Tuning a nanobody against a TetR/AcrR family regulator

The target is a TetR/AcrR family transcriptional regulator from Enterobacterales: MEVNLVRKTKEEASITKERIIKAAEECFCEHGVYLSSFDMVAKKAKCTRGAIYWHFRDKNELLYHVTQSFRWPLMAELKGLSSGDEHIFNALVSMFRRCINDLSTESQVQHYLKLMIYRCDEAETYKPLQLSLSKFMCDFEKLVKDAMCLSISKGEIDGEDKSVIITNILLYSFYGAVRKFFITGKSQKPLTEFIEILDHILGEFVINNKNYVLDESSD

The starting binder is a nanobody of 121 residues: QVQLVESGGRLVQTGGSLRLSCAASGDTFNTYNMGWFRQAPGKEREFVAAIRLEEGITYYADSVAGRFTISRDNAKNTVALQMNSLKPEDTAIYYCAALKRIGPFLSEDYWGQGTQVTVSS

A model of the two together, with the target as the first chain:
Amino acid sequence: MEVNLVRKTKEEASITKERIIKAAEECFCEHGVYLSSFDMVAKKAKCTRGAIYWHFRDKNELLYHVTQSFRWPLMAELKGLSSGDEHIFNALVSMFRRCINDLSTESQVQHYLKLMIYRCDEAETYKPLQLSLSKFMCDFEKLVKDAMCLSISKGEIDGEDKSVIITNILLYSFYGAVRKFFITGKSQKPLTEFIEILDHILGEFVINNKNYVLDESSD
Amino acid sequence: QVQLVESGGRLVQTGGSLRLSCAASGDTFNTYNMGWFRQAPGKEREFVAAIRLEEGITYYADSVAGRFTISRDNAKNTVALQMNSLKPEDTAIYYCAALKRIGPFLSEDYWGQGTQVTVSS
Repeated sequence: MEVNLVRKTKEEASITKERIIKAAEECFCEHGVYLSSFDMVAKKAKCTRGAIYWHFRDKNELLYHVTQSFRWPLMAELKGLSSGDEHIFNALVSMFRRCINDLSTESQVQHYLKLMIYRCDEAETYKPLQLSLSKFMCDFEKLVKDAMCLSISKGEIDGEDKSVIITNILLYSFYGAVRKFFITGKSQKPLTEFIEILDHILGEFVINNKNYVLDESSD
Repeated sequence: QVQLVESGGRLVQTGGSLRLSCAASGDTFNTYNMGWFRQAPGKEREFVAAIRLEEGITYYADSVAGRFTISRDNAKNTVALQMNSLKPEDTAIYYCAALKRIGPFLSEDYWGQGTQVTVSS
């Protein structure tokens, strides 16, 4: 009882590495990496500049920790697809729908994707962002491709030659929708258009999809 | 593995001076930052002062600026904190800390067990 009160009071007054990282994430998303300073981060984290300089040598080190501090749920969900007896293609579509829902409102997903997809143009100046973006692109695209290949091997999607095309349609339309969402001041239309791409274009590759009848209209 | 041993904490009068020392031993390769933190009863551990060992750049908490001076020994494995114009609010356990570079953007921190400083009114 008294230990809990003392710990709660200490936590409310404490300076921790995690509080600084969270304050920096907010600054970078709100102001961009270039315009964010340790003074701004210190003010938001309610600590001294010295405490930040203790934990992080410079803005690049702080930025690296910001890019590593969030675990994108879509990545974990994609990794789990290799273990189920579920319909892989339907799960993949559902995962992307959930991602779009999370992106459509203020969330850590929105902050993360803004940093990784929208602010990536300045990655040449900020090595930690460049490294994180490169790893993000490589890992994410491999996981989507692996899921598509698994779906084909289970007979869910027609044609092995189409896995690369389907994967690229999904990935490039997703990247385009995310960038357009931020460029237009968070307009919902690009996200709706991506969902239409999921439903209409990707659905044409699904075997026995009742929404898409292979040559059944002649009957 | 870095081991840190503080010394010099004691009781002093308000307005007095005290010098703390911290010796680093073990695998100190790539140790680039050393400093002092303090924790008063019922308070969170707070930053006091630090020195970047290669560049010699020092930085301080606002509450101690102008009164405390951090310096390194010629052996470069020892840092000291000279505390002048001590106030009762400086009463705390003082911890030595070190940061070791373990990657381009990664550091690992090491801590001493602390030395008690008490400033009487």

The site is mostly helical, taking in target residues G50 to H65 and patches near T9 and P128. Binder residues N33, F37, F47, A50, A97 and L99 surround target W54. Binder E55 and R101 form salt bridges with target R57 and E61 respectively.

All structures and effects on binding here are computed, not measured. Numbering runs sequentially along each chain, without an antibody scheme. Every mutation is made in the binder, on the best design so far, called the parent sequence.

Design 1. How do Y32R and F105M alter the way the binder recognises the target? Result: predicted recognition worsens sharply. In the parent sequence, Y32 in CDR1 has no lasting contact, while F105 in CDR3 rests against target Y64 and P128. The mutant cannot be placed reliably on the target, so contacts cannot tell us which mutation is responsible.

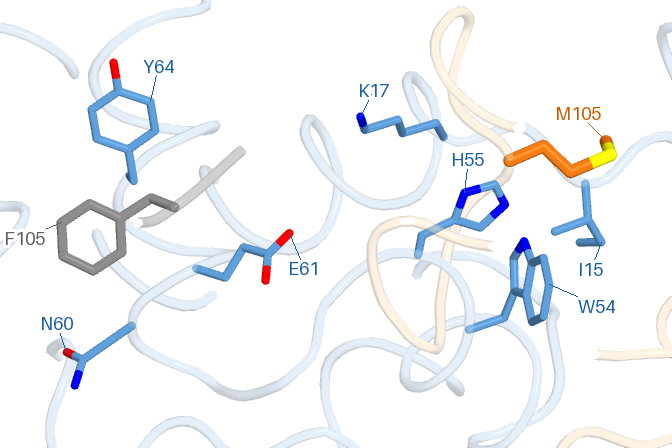
F105M overlaid on the parent pose, with the old side chain gray, the new one orange and target residues, including N60, E61 and Y64, blue. Dashes in these pictures mark polar contacts in a single prediction; some don't hold up in repeat predictions, and the text doesn't count them.

Design 2. Is predicted binding gained or reduced with N33Q? Result: gained. Both side chains at this CDR1 position lie against target W54, but glutamine also hydrogen bonds to its backbone. The extra methylene probably brings the amide within reach. N33Q joins the parent sequence.

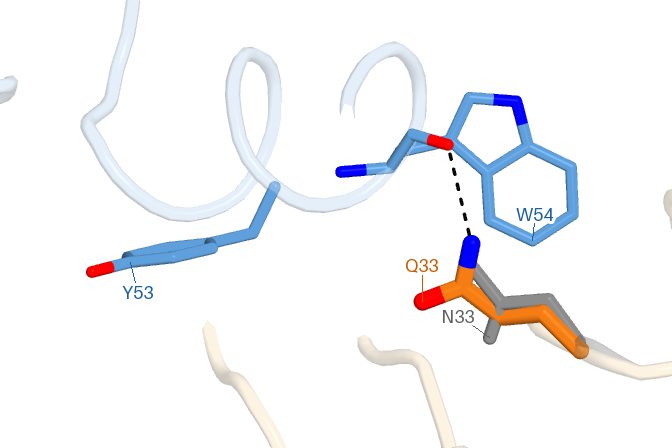
N33Q beside target Y53 and W54, with the old binder overlaid on the new pose.

Design 3. Is R101K with F105Q a favourable change for binding? Result: no, it is predicted to be unfavourable. Binder position 101 loses its salt bridge to target E61, and Q105 only grazes target Y64, where phenylalanine sat firmly. The binder also shifts, trading contacts elsewhere, so the cause is hard to assign. Neither mutation is kept.

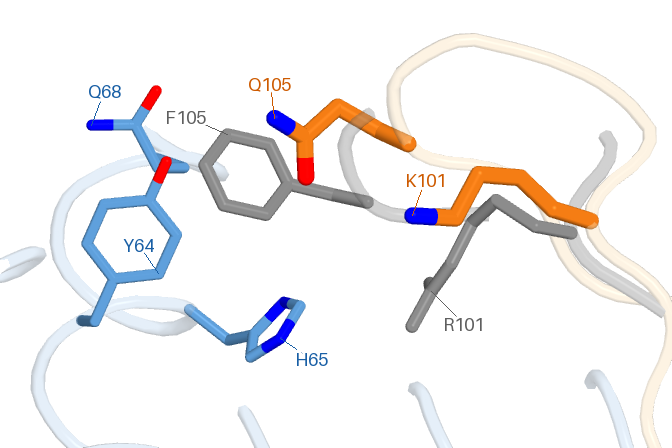
R101K and F105Q with target Y64, H65 and Q68, the old binder overlaid on the new pose.

Design 4. How does R101K alone alter recognition? Result: modelled recognition worsens. Lysine stays near the positive charge of target R57, now touching that residue, but lacks the salt bridge to target E61. Arginine's longer reach and broader charged group may explain its advantage, and R101 stays.

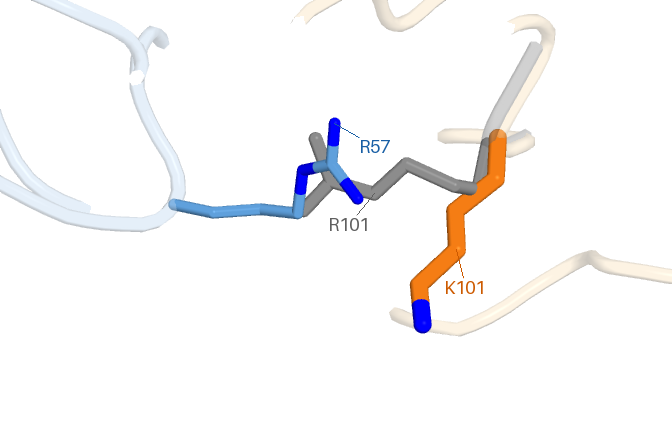
R101K near target R57, with the old binder overlaid on the new pose.

Design 5. Is binding gained or reduced with L99K? Result: gained, by prediction. Leucine at this CDR3 position simply leans on target W54. Lysine keeps that contact, hydrogen bonds to the W54 backbone and reaches target H55, as suits a greasy stem with a polar tip. This apparently outweighs losses nearby, including binder R101's salt bridge. L99K is carried forward.

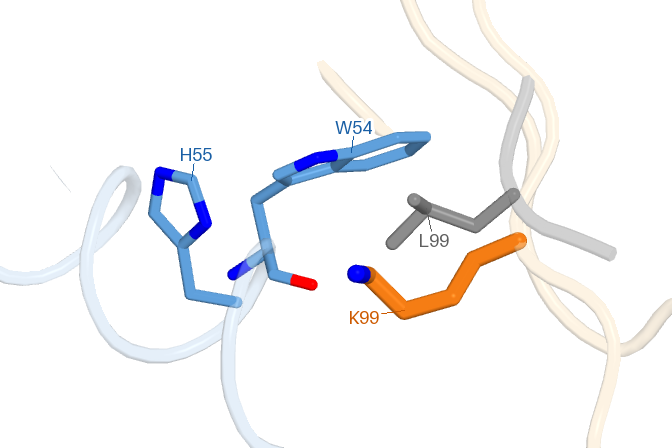
L99K beside target W54 and H55.

Design 6. Is L106I a favourable change for binding? Result: it is predicted to be neutral. Either isomer at this CDR3 position touches target Y64, and a new contact between binder W111 and target T9 brings no evident benefit. The parent sequence keeps leucine.

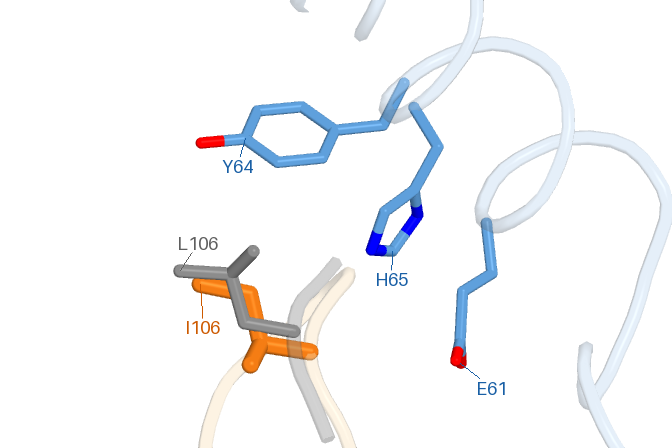
L106I with target E61, Y64 and H65.

Design 7. What does F105L do to recognition of the target? Result: predicted recognition worsens. Phenylalanine spans target N60, Y64, K127 and P128, whereas leucine retains only Y64 and P128. Binder S107 also loses its hydrogen bond to target E61. A broad ring seems to cover this surface better, and F105 stays.

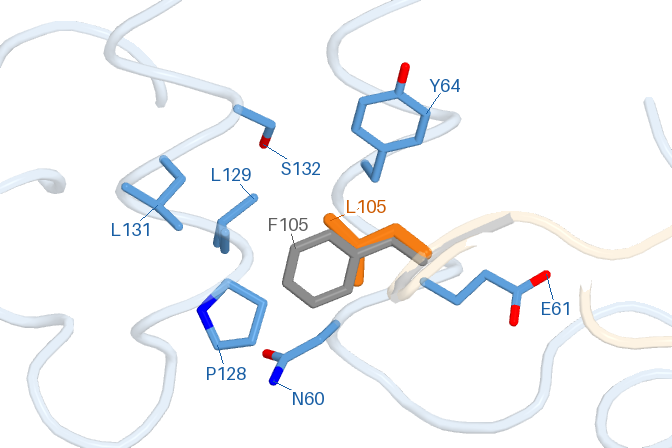
F105L among target residues including N60, Y64 and P128.

Design 8. Is predicted binding gained or reduced with M34G? Result: neither; it is about the same. This CDR1 residue hardly meets target W54 in either form. Binder Q33 gains a hydrogen bond to the target Y53 backbone while binder A50 loses contact with W54, perhaps an even trade. M34G is not kept.

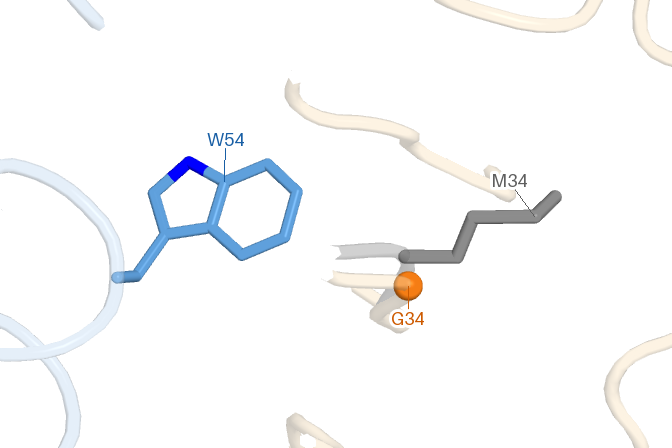
M34G near target W54.

Design 9. Are Q33M and G35I together favourable for binding? Result: no, the prediction is strongly unfavourable. No dependable pose emerges, leaving only chemistry to reason from. Methionine cannot reproduce Q33's hydrogen bond to the target W54 backbone, and isoleucine adds bulk where glycine just brushes W54. Either CDR1 mutation could be at fault, and both are dropped.

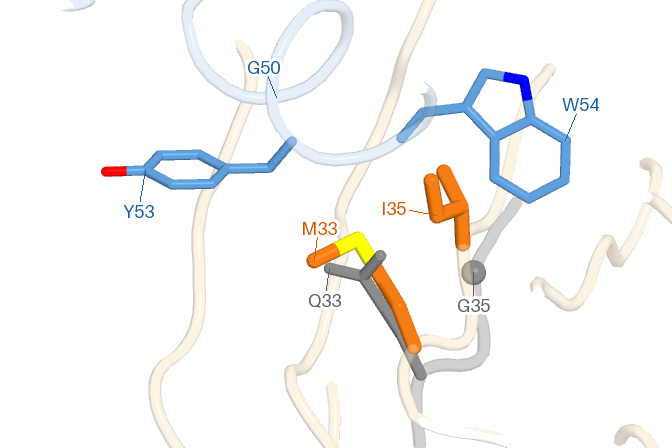
Q33M and G35I with target G50, Y53 and W54.

Design 10. How does Y59I alter recognition? Result: computed recognition worsens. Both residues at this CDR2 position sit against target Y53, so the contacts do not explain the drop. A flat ring may fit that tyrosine better than a branched chain does. Y59 stays.

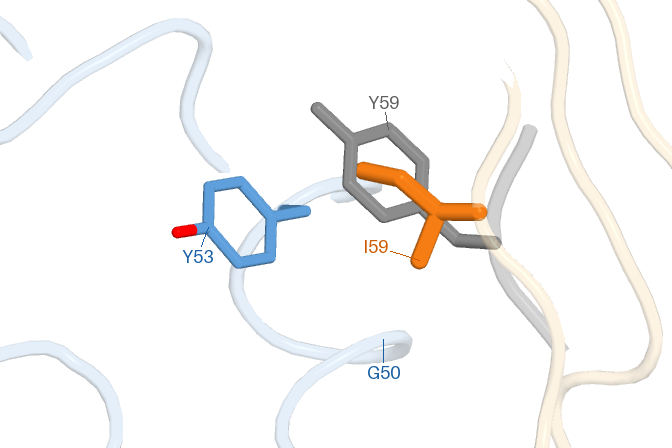
Y59I beside target G50 and Y53.

Design 11. Is predicted binding gained or reduced with F105Y and S107M? Result: reduced. Tyrosine covers much the same patch as phenylalanine, while methionine replaces serine's hydrogen bond to target E61 with simple packing. Binder Y32 and L106 also lose touch with target R57 and Y64 respectively. A greasy chain beside a carboxylate is a plausible cost, but this design cannot separate the mutations. Neither is kept.

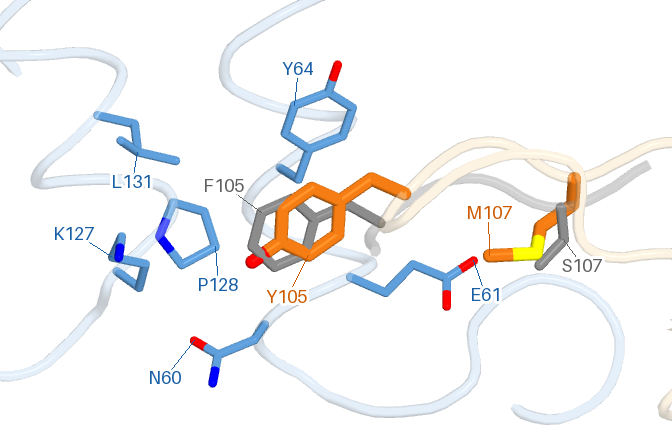
F105Y and S107M with target residues including E61, Y64 and P128.

Design 12. How do Y32E and F105Y change the way the binder recognises the target? Result: predicted recognition improves. Where Y32 merely rested on target R57, glutamate forms a salt bridge. Y105 lies across target N60, E61, Y64 and P128. Binder R101 regains its salt bridge to E61 as S107 lets go, and binder Q33 bonds to the target Y53 backbone. Charge pairing is an attractive explanation, though neither mutation is tested alone. Both enter the parent sequence.

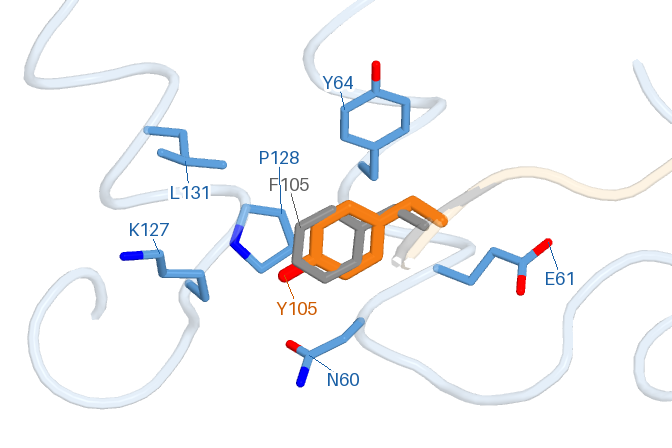
F105Y among target residues including N60, E61, Y64 and P128.

Design 13. Is A98V favourable for binding? Result: neutral, by prediction. Alanine and valine at this CDR3 position both make only glancing contact with target W54, so the added methyl groups seem to have little to act on. The parent sequence stands.

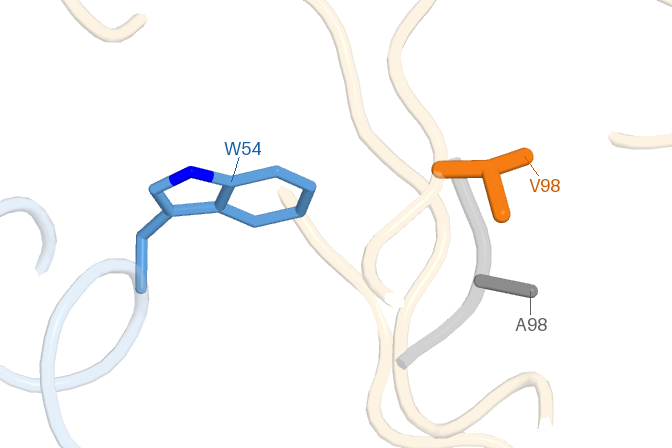
A98V near target W54.

Design 14. Is modelled binding gained or reduced with Y105I and S107D? Result: reduced. Of tyrosine's target partners, isoleucine keeps only Y64. Aspartate puts a negative charge near target E61, which serine scarcely touched. Lost coverage and repulsion could both contribute, and neither mutation is kept.

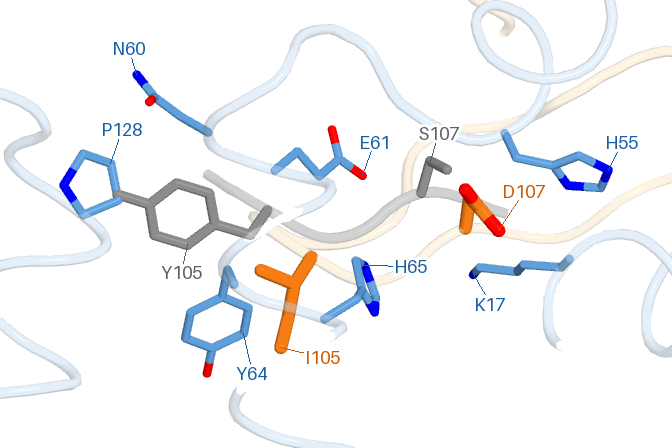
Y105I and S107D with target residues including H55, E61 and Y64.

Design 15. Is E32F with A50F a favourable change? Result: no, predicted binding is weaker. F32 gives up the salt bridge to target R57 and finds no stable replacement. F50 in CDR2 reaches target Y53 as well as W54, but binder Q33 and R52 lose their hydrogen bonds to the Y53 backbone. The missing charge, crowding or both may be responsible. The pair is dropped.

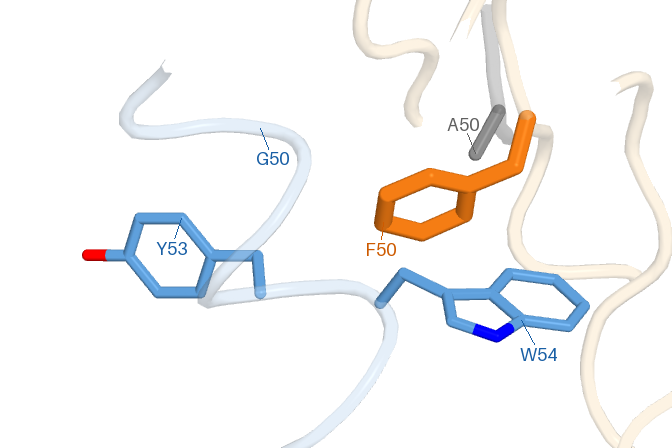
A50F beside target G50, Y53 and W54.

Design 16. How do A97M and Y105H alter recognition? Result: predicted recognition worsens. Methionine in CDR3 touches target W54 as alanine did. H105 keeps target Y64 and adds a hydrogen bond from its backbone to target H65, but loses N60, E61 and P128. The smaller ring may cover too little, though A97M could share the blame. Neither is kept.

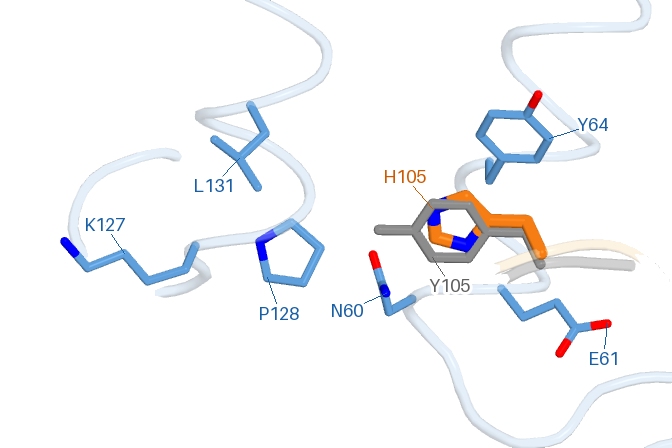
Y105H among target residues including N60, Y64 and P128.

Design 17. Is predicted binding gained or reduced with A50L? Result: neither; it is essentially unchanged. Leucine adds target Y53 to alanine's contact with W54, while binder R52 loses its hydrogen bond to the Y53 backbone. The effects may cancel, and A50 stays.

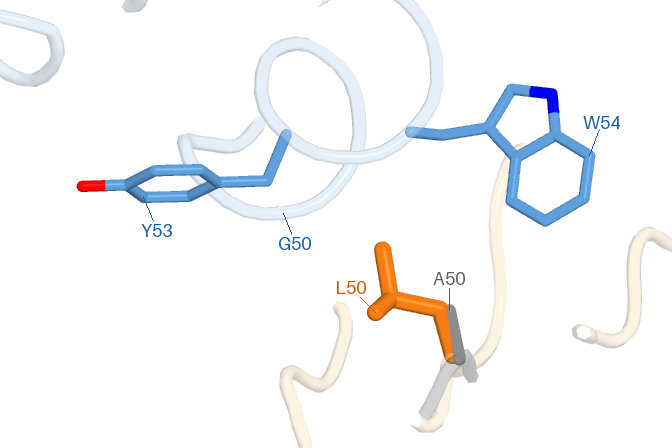
A50L beside target G50, Y53 and W54.

Design 18. Is G35M favourable for binding the target? Result: no, it is predicted to be highly unfavourable. Methionine presses on target W54, which glycine only skims, but binder A50 and A97 lose their hold on that ring, and binder F47 leaves target A51. The new side chain probably fills space the tryptophan needs, which would also fit design 9.

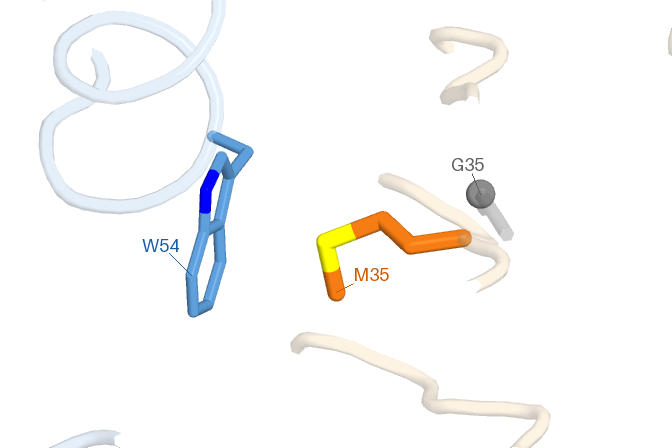
G35M next to target W54.

The best overall is design 12, carrying Y32E, N33Q, L99K and F105Y: QVQLVESGGRLVQTGGSLRLSCAASGDTFNTEQMGWFRQAPGKEREFVAAIRLEEGITYYADSVAGRFTISRDNAKNTVALQMNSLKPEDTAIYYCAAKKRIGPYLSEDYWGQGTQVTVSS

Its predicted binding is far better than the starting nanobody's, although the modelled interface is only moderately confident.

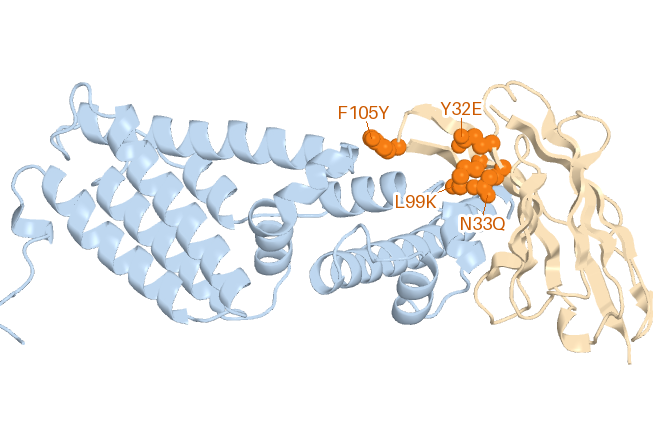
The final complex, with the target pale blue, the binder pale orange and the side chains of Y32E, N33Q, L99K and F105Y as orange spheres.

What does this target want from a binder? The predictions favour a roomy pocket for target W54, lined by binder F37, F47, A50 and A97, with glycine at 35. Binder Q33 and K99, each beneficial as a single mutation, combine packing on that tryptophan with hydrogen bonds to its backbone.

Around the pocket, the favoured design matches charges: binder E32 and E55 face target R57, and binder R101, preferred over lysine, faces target E61. Large aromatic rings are favoured too, with binder Y59 against target Y53 and tyrosine or phenylalanine at 105 across target Y64 and P128.

The predictions argue most strongly against bulk at binder position 35, and also against smaller side chains at 59 or 105. Methionine and aspartate at 107 look doubtful, though both appear only alongside other mutations. The substitutions tried alone at binder positions 34, 50, 98 and 106 make little predicted difference.